User: The target is GTP cyclohydrolase 1 from Pseudomonas: MQNDKERSHAKARQGVIDILEYLGEDTNRQGLHETPERFLKSMVAQTVGYSQDPYRVLEKFFEEVAGYKNLIMLQNIHFESMCEHHLAPIVGNATVGYIPNGRVVGLSKLARVVDIFAKRLQIQERLTSEIGLALDEVLRPKGVGVIIRAKHNCLCTRGAYKPNANMTTTYFSGVLDSDAIKRGEFYTAAALPWGNGVHHSQ

The starting nanobody, numbered sequentially along the chain: EVQLVESGGGLVQAGGSLGLSCSASGLIFSTNTFGWYRQAPGKQREFVARILIDGNTDYADTVKGRFTISRDNAKNTVYLQMNSLKPEDTAVYYCSSRDRYSNEYWGQGTLVTVSS

Co-folded model of the target and the binder:
């Protein structure tokens, strides 16, 4: 019912006010007047992936009779997520690739899938595996590879304060898991700084 | 233990209607998405319908306008209303659930037979 959602929102907003008062702030001062509502709107925006279906996004594939059989990769997919342990930002890039077996999706769909999973409370290991598993389940490719490199704000600005630390997580399936040469080619392609052609002079 | 139990399958004439139910237990119903899939003999399992936490729905092109998925959080039950049934809708229909950590659960299926 509409009243239940409004009641839940009011309780959440009071919770933010209570946190601010616990910290010793005057929640009536002008600078904090809109803060509880702004915070809630920000949290909702950062977690919209809970109401989105990444599997349906991938189900809009094209079937390719005698089609492309080599690695398809989209690299440098920027994402912002939220660590479930501290509600702190995880900011990084994903590289997502697969070797098709008759089903191919548009590149924007790969980026959308990364964003859907990232816009949830997350741990980086789960984010990485969720993306890979979704591609495997829907596209049934010969193999999937996912590489995520991200900075965790809790390491950079709180607690341990390690501003240069990066966390790398990977997912590999099929031929990209079982064939070390193909996995090496995946890593090599993922390391290219730009798209094709720009970096051959190095 | 998560359990999904489908019911409501049976024999129906082409053009008819049939309602399927899926009772869920062992999970937090309000935080799961649910779906229906079907598998005809000798064919791969295919997507039919999905309902998200917020009630948004999605359908396979082959069933749009004829099938309606719904959920009742108070009864922990998901429904599939199937209208204007065709012989090609004959299949075992499976209920599925996905939690917010992407774990997937399946029922054992219920047979729907559409005769011409």
């Amino acid at each position: 019912m509409q009243n239940d959602k409004e009641r839940s929102h009011a309780k959440a907003r009071q919770g933010v006010i209570d946190i601010l008062e616990y910290l010793g702030e005057d929640t009536n001062r002008q600078g904090l007047h809109e803060t509880p509502e702004r915070f809630l709107k920000s949290m909702v925006a950062q977690t919209v992936g809970y109401s989105q279906d990444p599997y349906r996004v991938l189900e809009k594939f094209f079937e390719e009779v005698a089609g492309y059989k080599n690695l398809i990769m989209l690299q440098n997919i920027h994402f912002e997520s939220m660590c479930e342990h501290h509600l702190a930002p995880i900011v990084g890039n994903a590289t997502v690739g697969y070797i098709p077996n008759g089903r191919v999706v548009g590149l924007s769909k790969l980026a959308r899938v990364v964003d859907i999973f990232a816009k949830r409370l997350q741990i980086q290991e789960r984010l990485t595996s969720e993306i890979g598993l979704a591609l495997d389940e829907v596209l049934r490719p010969k193999g999937v590879g996912v590489i995520i490199r991200a900075k965790h704000n809790c390491l950079c600005t709180r607690g341990a304060y390690k501003p240069n630390a990066n966390m790398t997580t990977t997912y590999f399936s099929g031929v990209l898991d079982s064939d070390a040469i193909k996995r090496g080619e995946f890593y090599t392609a993922a390391a290219l700084p730009w798209g094709n052609g720009v970096h051959h002079s190095q | 233990e998560v359990q999904l139990v489908e019911s409501g399958g049976g024999l129906v004439q082409a053009g008819g209607s049939l309602g399927l139910s899926c009772s869920a237990s062992g999970l937090i119903f309000s935080t799961n998405t649910f779906g229906w899939y079907r598998q005809a003999p000798g064919k791969q399992r295919e997507f039919v319908a999905r309902i998200l936490i917020d009630g948004n729905t999605d359908y396979a092109d082959t069933v749009k306008g004829r099938f309606t998925i719904s959920r009742d959080n108070a009864k922990n039950t998901v429904y599939l209303q199937m209208n204007s049934l065709k012989p090609e809708d004959t299949a075992v229909y499976y209920c599925s659930s996905r939690d917010r950590y992407s774990n997937e659960y399946w029922g054992q299926g219920t047979l729907v037979t559409v005769s011409s």

All structures and binding effects here are computed predictions, not measurements.

In the binder's CDR3, R100 rests against target Y50, and Y101 against target R126. Predict the consequence of R100M/Y101E for engagement.

Expert: Probably weaker engagement. No reliable pose emerges, so either substitution could be responsible.

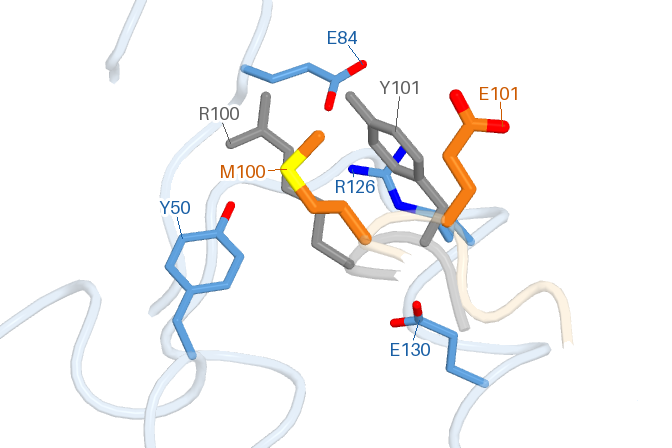
R100M/Y101E overlaid on the parent pose near target Y50 and R126, with old side chains gray, new ones orange and target residues blue. These views use one predicted model apiece and draw its polar contacts as dashes; the text follows the consensus of the predictions, so the two can differ.

User: In CDR2, L52 lies against target Q52 and D53, D54 grazes target S51, and Y59's backbone hydrogen-bonds to target R56. How does L52H/D54I/Y59R alter the interaction?

Expert: The predicted interaction is diminished. The binder's placement becomes uncertain, leaving the cause unclear.

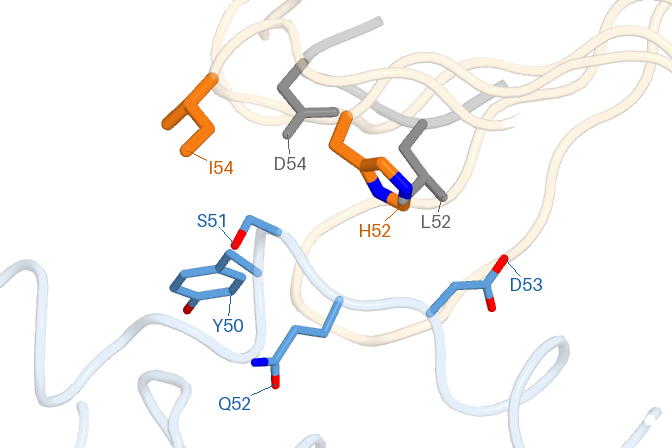
L52H and D54I beside target S51, Q52 and D53.

User: CDR2's R50 forms salt bridges with target D53 and E59. CDR3's R98 forms one with target E137 and hydrogen-bonds to target Y55. Would R50Y/D54H/R98M disrupt binding?

Expert: Yes, predicted binding suffers, with no dependable pose. Removing both arginines plausibly leaves those acids without partners.

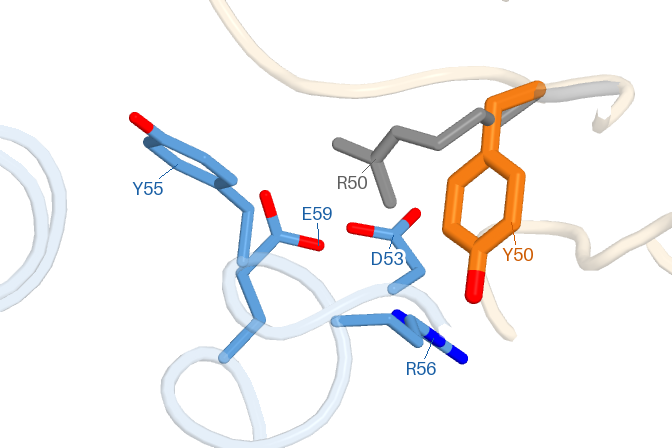
R50Y overlaid on the parent pose near target D53 and E59.

User: CDR2's D58 forms a salt bridge with target R56, while CDR3's E104 sits near target E137. Can D58Y/E104L out-bind the parent sequence?

Expert: Yes, by a large predicted margin, and it becomes the parent sequence. Y58 lies against target D53 and R56, and L104 just brushes E137. Broader ring contact, relief of repulsion between glutamates, or both may outweigh the lost salt bridge.

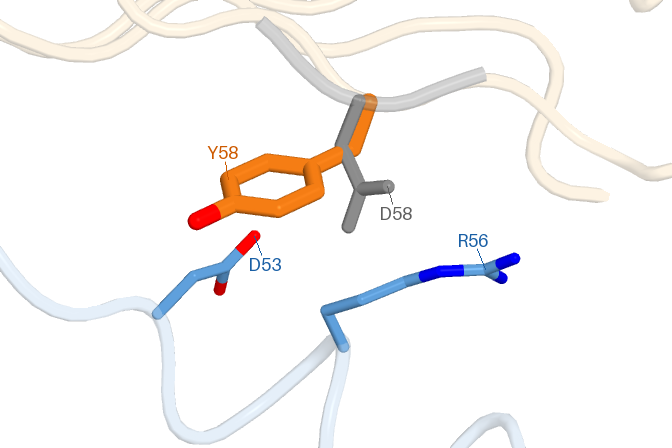
D58Y beside target D53 and R56.

User: CDR2's I53 skims target Y50, and Y101 leans on target R126. What is the net effect of I53A/Y101Q?

Expert: A predicted net gain, so both substitutions carry forward. A53 makes no lasting contact, Q101 still meets R126, and binder D54 gains a hydrogen bond to target S51. Smaller side chains may let the loops settle closer.

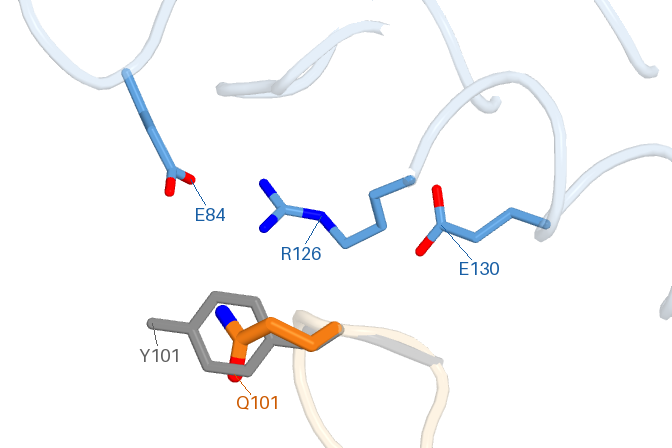
Y101Q near target E84, R126 and E130.

User: Y59 lies by target R56, and CDR3's S102 hydrogen-bonds to target E130. Should I worry about Y59S/S102G?

Expert: Yes, binding is predicted to worsen sharply. S59 only grazes R56, G102 has no stable contact, and binder Q101 loses target R126. The serine hydroxyl at 102 may help anchor CDR3.

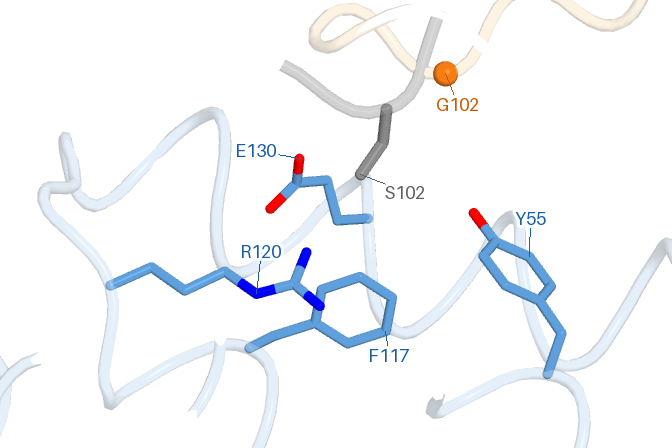
S102G near target R120 and E130.

User: R50 pairs with target D53 and E59, and L52 covers target S51, Q52 and D53. What does R50L/L52F do to engagement?

Expert: Probably much weaker engagement, with no convincing pose. Leucine cannot balance the acids, and phenylalanine may crowd the target's loop.

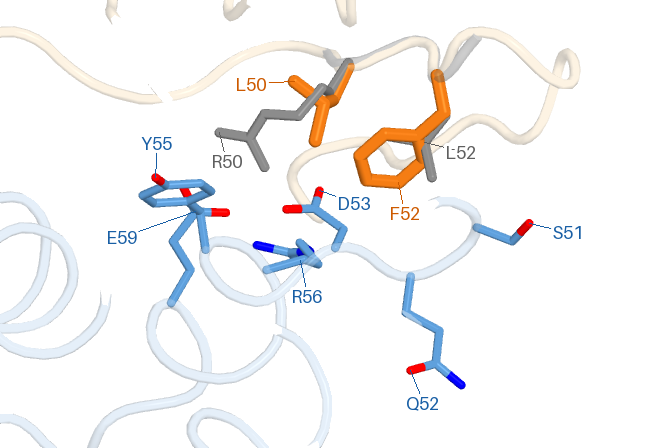
R50L/L52F overlaid on the parent pose near target Q52, D53 and E59.

User: How does R50I/S102N, replacing the partners of target D53, E59 and E130, alter the interaction?

Expert: The modeled interaction is greatly diminished, and the docking is uncertain. Isoleucine offers no charge, while asparagine may not reproduce serine's hydrogen-bond geometry.

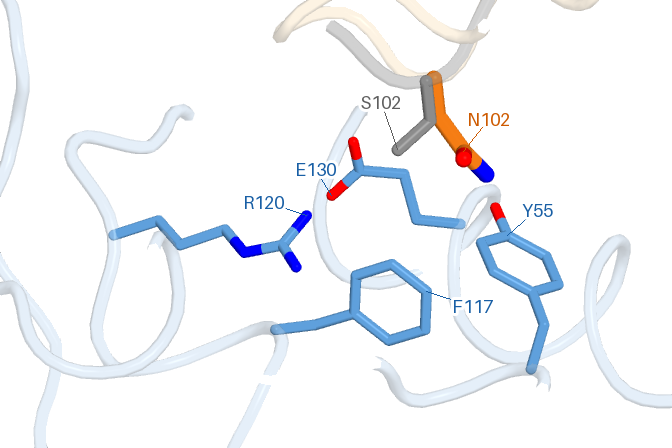
S102N overlaid on the parent pose near target R120 and E130.

User: L52 meets target S51 through D53, and R100 meets target Y50. Would L52Y/R100P disrupt binding?

Expert: Yes, severely in the prediction, which finds no trustworthy pose. Tyrosine may be too bulky, or proline may distort CDR3.

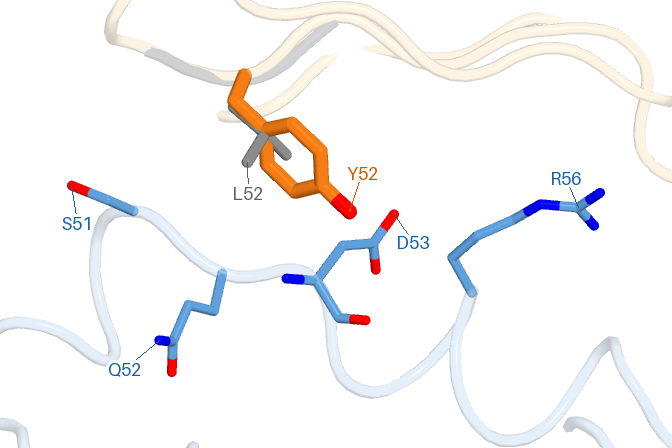
L52Y overlaid on the parent pose near target Q52 and D53.

User: L52 and Y58 both touch target D53, and Y58 also reaches target R56. Can L52H/Y58T out-bind the parent sequence?

Expert: No, it is predicted to fall far short. H52 hydrogen-bonds to target D53 and touches R56, while T58 hydrogen-bonds to target E59. However, binder F47, R50 and D54 each lose a contact, suggesting a shifted fit that the new bonds cannot repay.

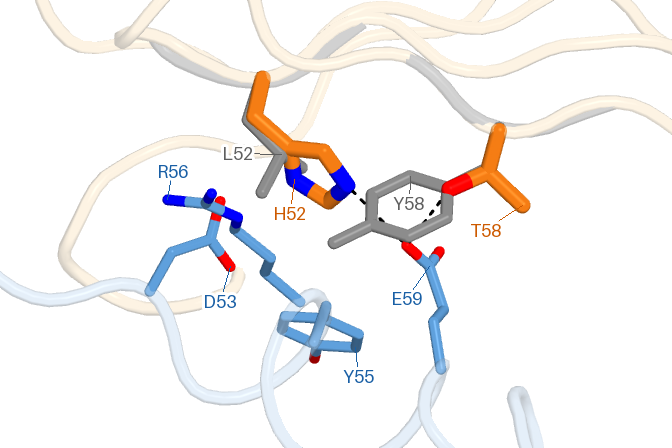
L52H/Y58T near target D53, R56 and E59, with the old binder overlaid on the new pose.

User: CDR2's N56 brushes target S51, and S102 bonds to target E130. What is the net effect of N56A/S102R?

Expert: A large predicted loss, without a credible pose. Arginine could pair with E130 in principle, but may be too long here and repelled by target R120 and R126.

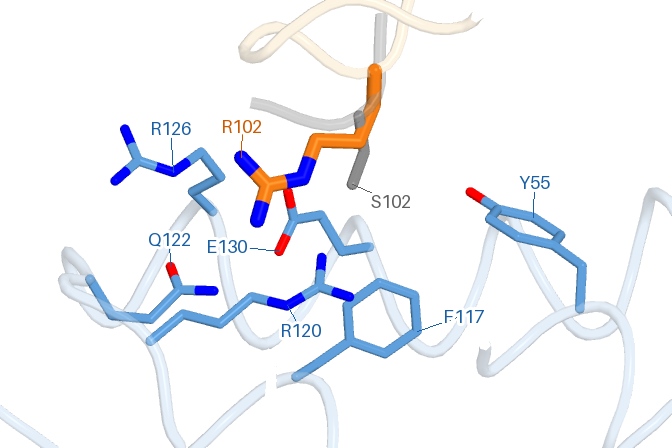
S102R among target R120, R126 and E130.

User: D54 hydrogen-bonds to target S51, N56 grazes it, and L104 grazes target E137. Might D54N/N56D/L104T wreck binding?

Expert: No, it should enhance binding, and this candidate becomes the parent sequence. N54 only brushes S51, while D56 and T104 make no persistent contact. Binder F47 loses target R56, and L52 loses target S51 and Q52. The contacts do not explain the gain.

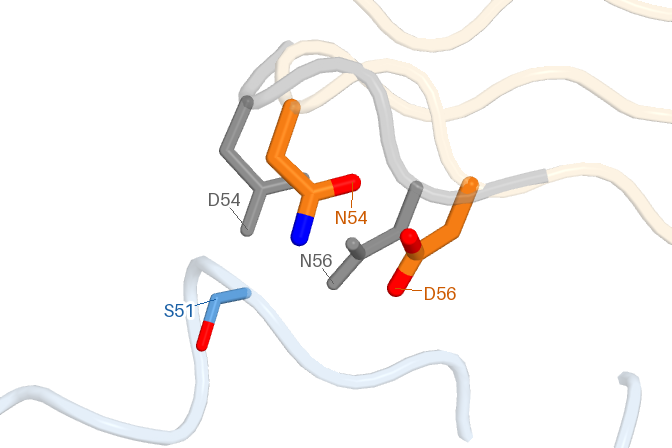
D54N and N56D near target S51.

User: Y58 rests on target D53 and R56, Y59 skims R56, and Q101 meets target R126. Predict the consequence of Y58E/Y59W/Q101L.

Expert: Probably much weaker engagement. E58 forms a salt bridge with R56 but sits near target D53 and E59, which likely repel it. W59 makes no firm contact, and L101 keeps R126. The binder's framework also loses contacts with target R140 and E59.

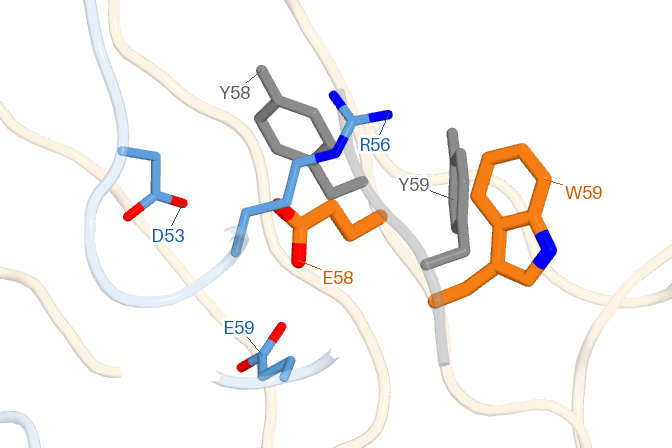
Y58E and Y59W near target D53, R56 and E59.

User: R50 bridges target D53 and E59, Y58 touches target D53 and R56, and R100 touches target Y50. How does R50N/Y58F/R100K alter the interaction?

Expert: The predicted interaction is diminished. N50 hydrogen-bonds to D53, F58 retains only R56, and K100 keeps Y50. Binder F47 trades target E59 for R56. Losing both salt bridges is a likely cost, though no candidate isolates it.

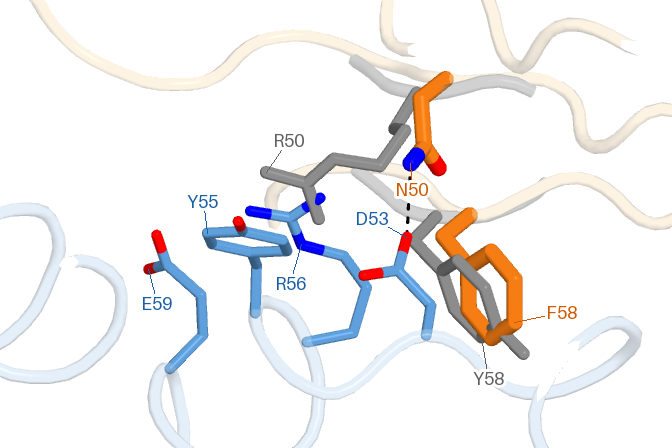
R50N and Y58F near target D53, R56 and E59.

User: Would R50Y/S102R, at the positions bonded to target D53, E59 and E130, disrupt binding?

Expert: Yes, a steep drop is predicted, and the pose is unresolved. Each substitution has appeared in a weaker candidate, and together they probably loosen both CDR2 and CDR3.

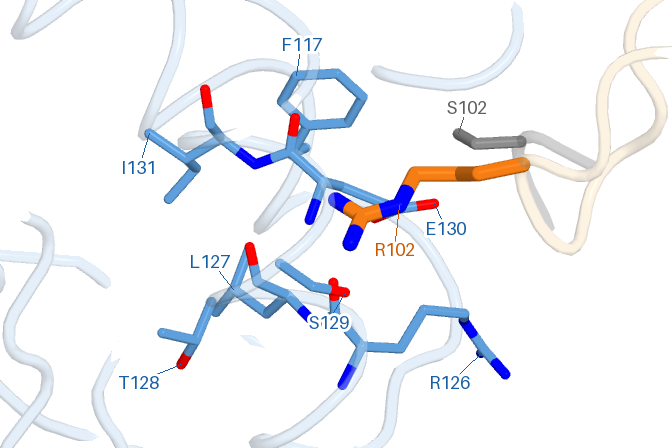
S102R overlaid on the parent pose near target R126 and E130.

User: R50 and L52 share target D53, and R100 lies on target Y50. Can R50W/L52Y/R100S out-bind the parent sequence?

Expert: No, it falls far short in the model, with no clear placement. Two rings may crowd D53 without balancing its charge, and serine may not reach Y50.

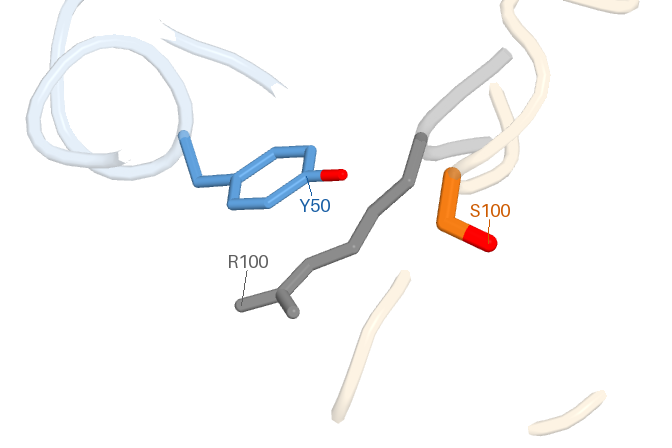
R100S overlaid on the parent pose near target Y50.

User: R50 pairs with target D53 and E59, L52 touches D53, and N54 skims target S51. What is the net effect of R50K/L52E/N54W?

Expert: A large computed loss, with the binding geometry in doubt. Lysine keeps the charge but may not span both acids, and E52 could repel D53.

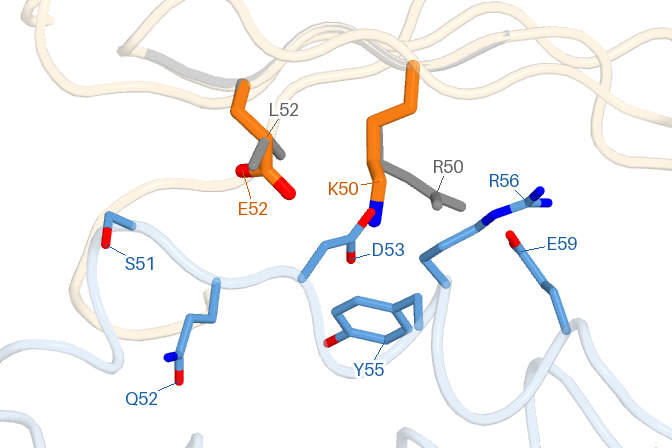
R50K/L52E overlaid on the parent pose near target D53 and E59.

User: Y58 contacts target D53 and R56, R100 target Y50, and Q101 target R126. Should Y58K/R100S/Q101Y worry me?

Expert: Yes, binding is predicted to worsen greatly, and no pose is well supported. Lysine removes the ring and may repel R56, though the other substitutions could contribute.

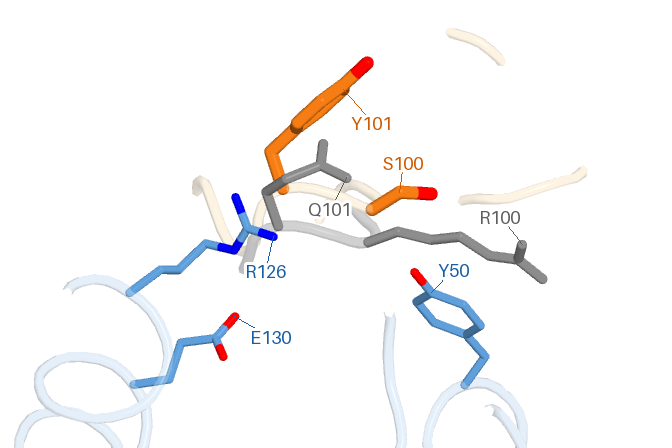
R100S and Q101Y overlaid on the parent pose near target Y50 and R126.

User: Which candidate is best overall?

Expert: The one carrying I53A/D54N/N56D/D58Y/Y101Q/E104T, which has a confidently modeled interface and is predicted to bind far better than the start: EVQLVESGGGLVQAGGSLGLSCSASGLIFSTNTFGWYRQAPGKQREFVARILANGDTYYADTVKGRFTISRDNAKNTVYLQMNSLKPEDTAVYYCSSRDRQSNTYWGQGTLVTVSS

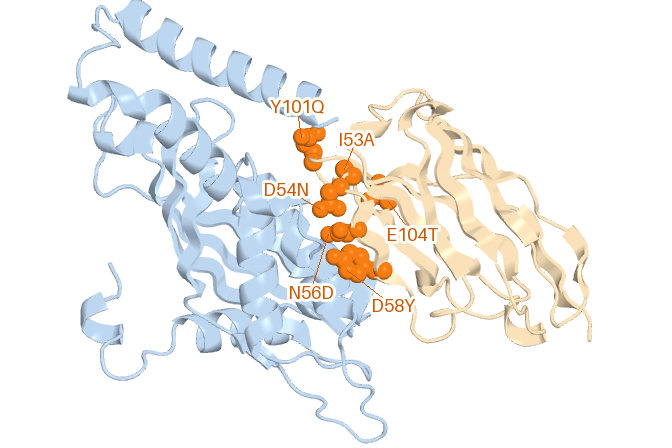
The whole final complex, target pale blue and binder pale orange, with side chains that differ from the start as orange spheres.

User: What does this target want from a binder?

Expert: The predictions favor, in CDR2, arginine at 50 for target D53 and E59, leucine at 52 against D53, and tyrosine at 58 across D53 and R56.

In CDR3, they favor R98 for target Y55 and E137, a long side chain such as R100 on target Y50, glutamine at 101 against target R126, and a small serine at 102 bonded to target E130. Position 104, near E137, seems better uncharged. Framework Q44 and R45 hold target R140, and F47 rests on target E59.

They disfavor replacing R50 or S102, rings or an acid at 52, and either charge at 58, where the target presents both acidic and basic groups. Every candidate changes several residues together, so each preference remains an inference.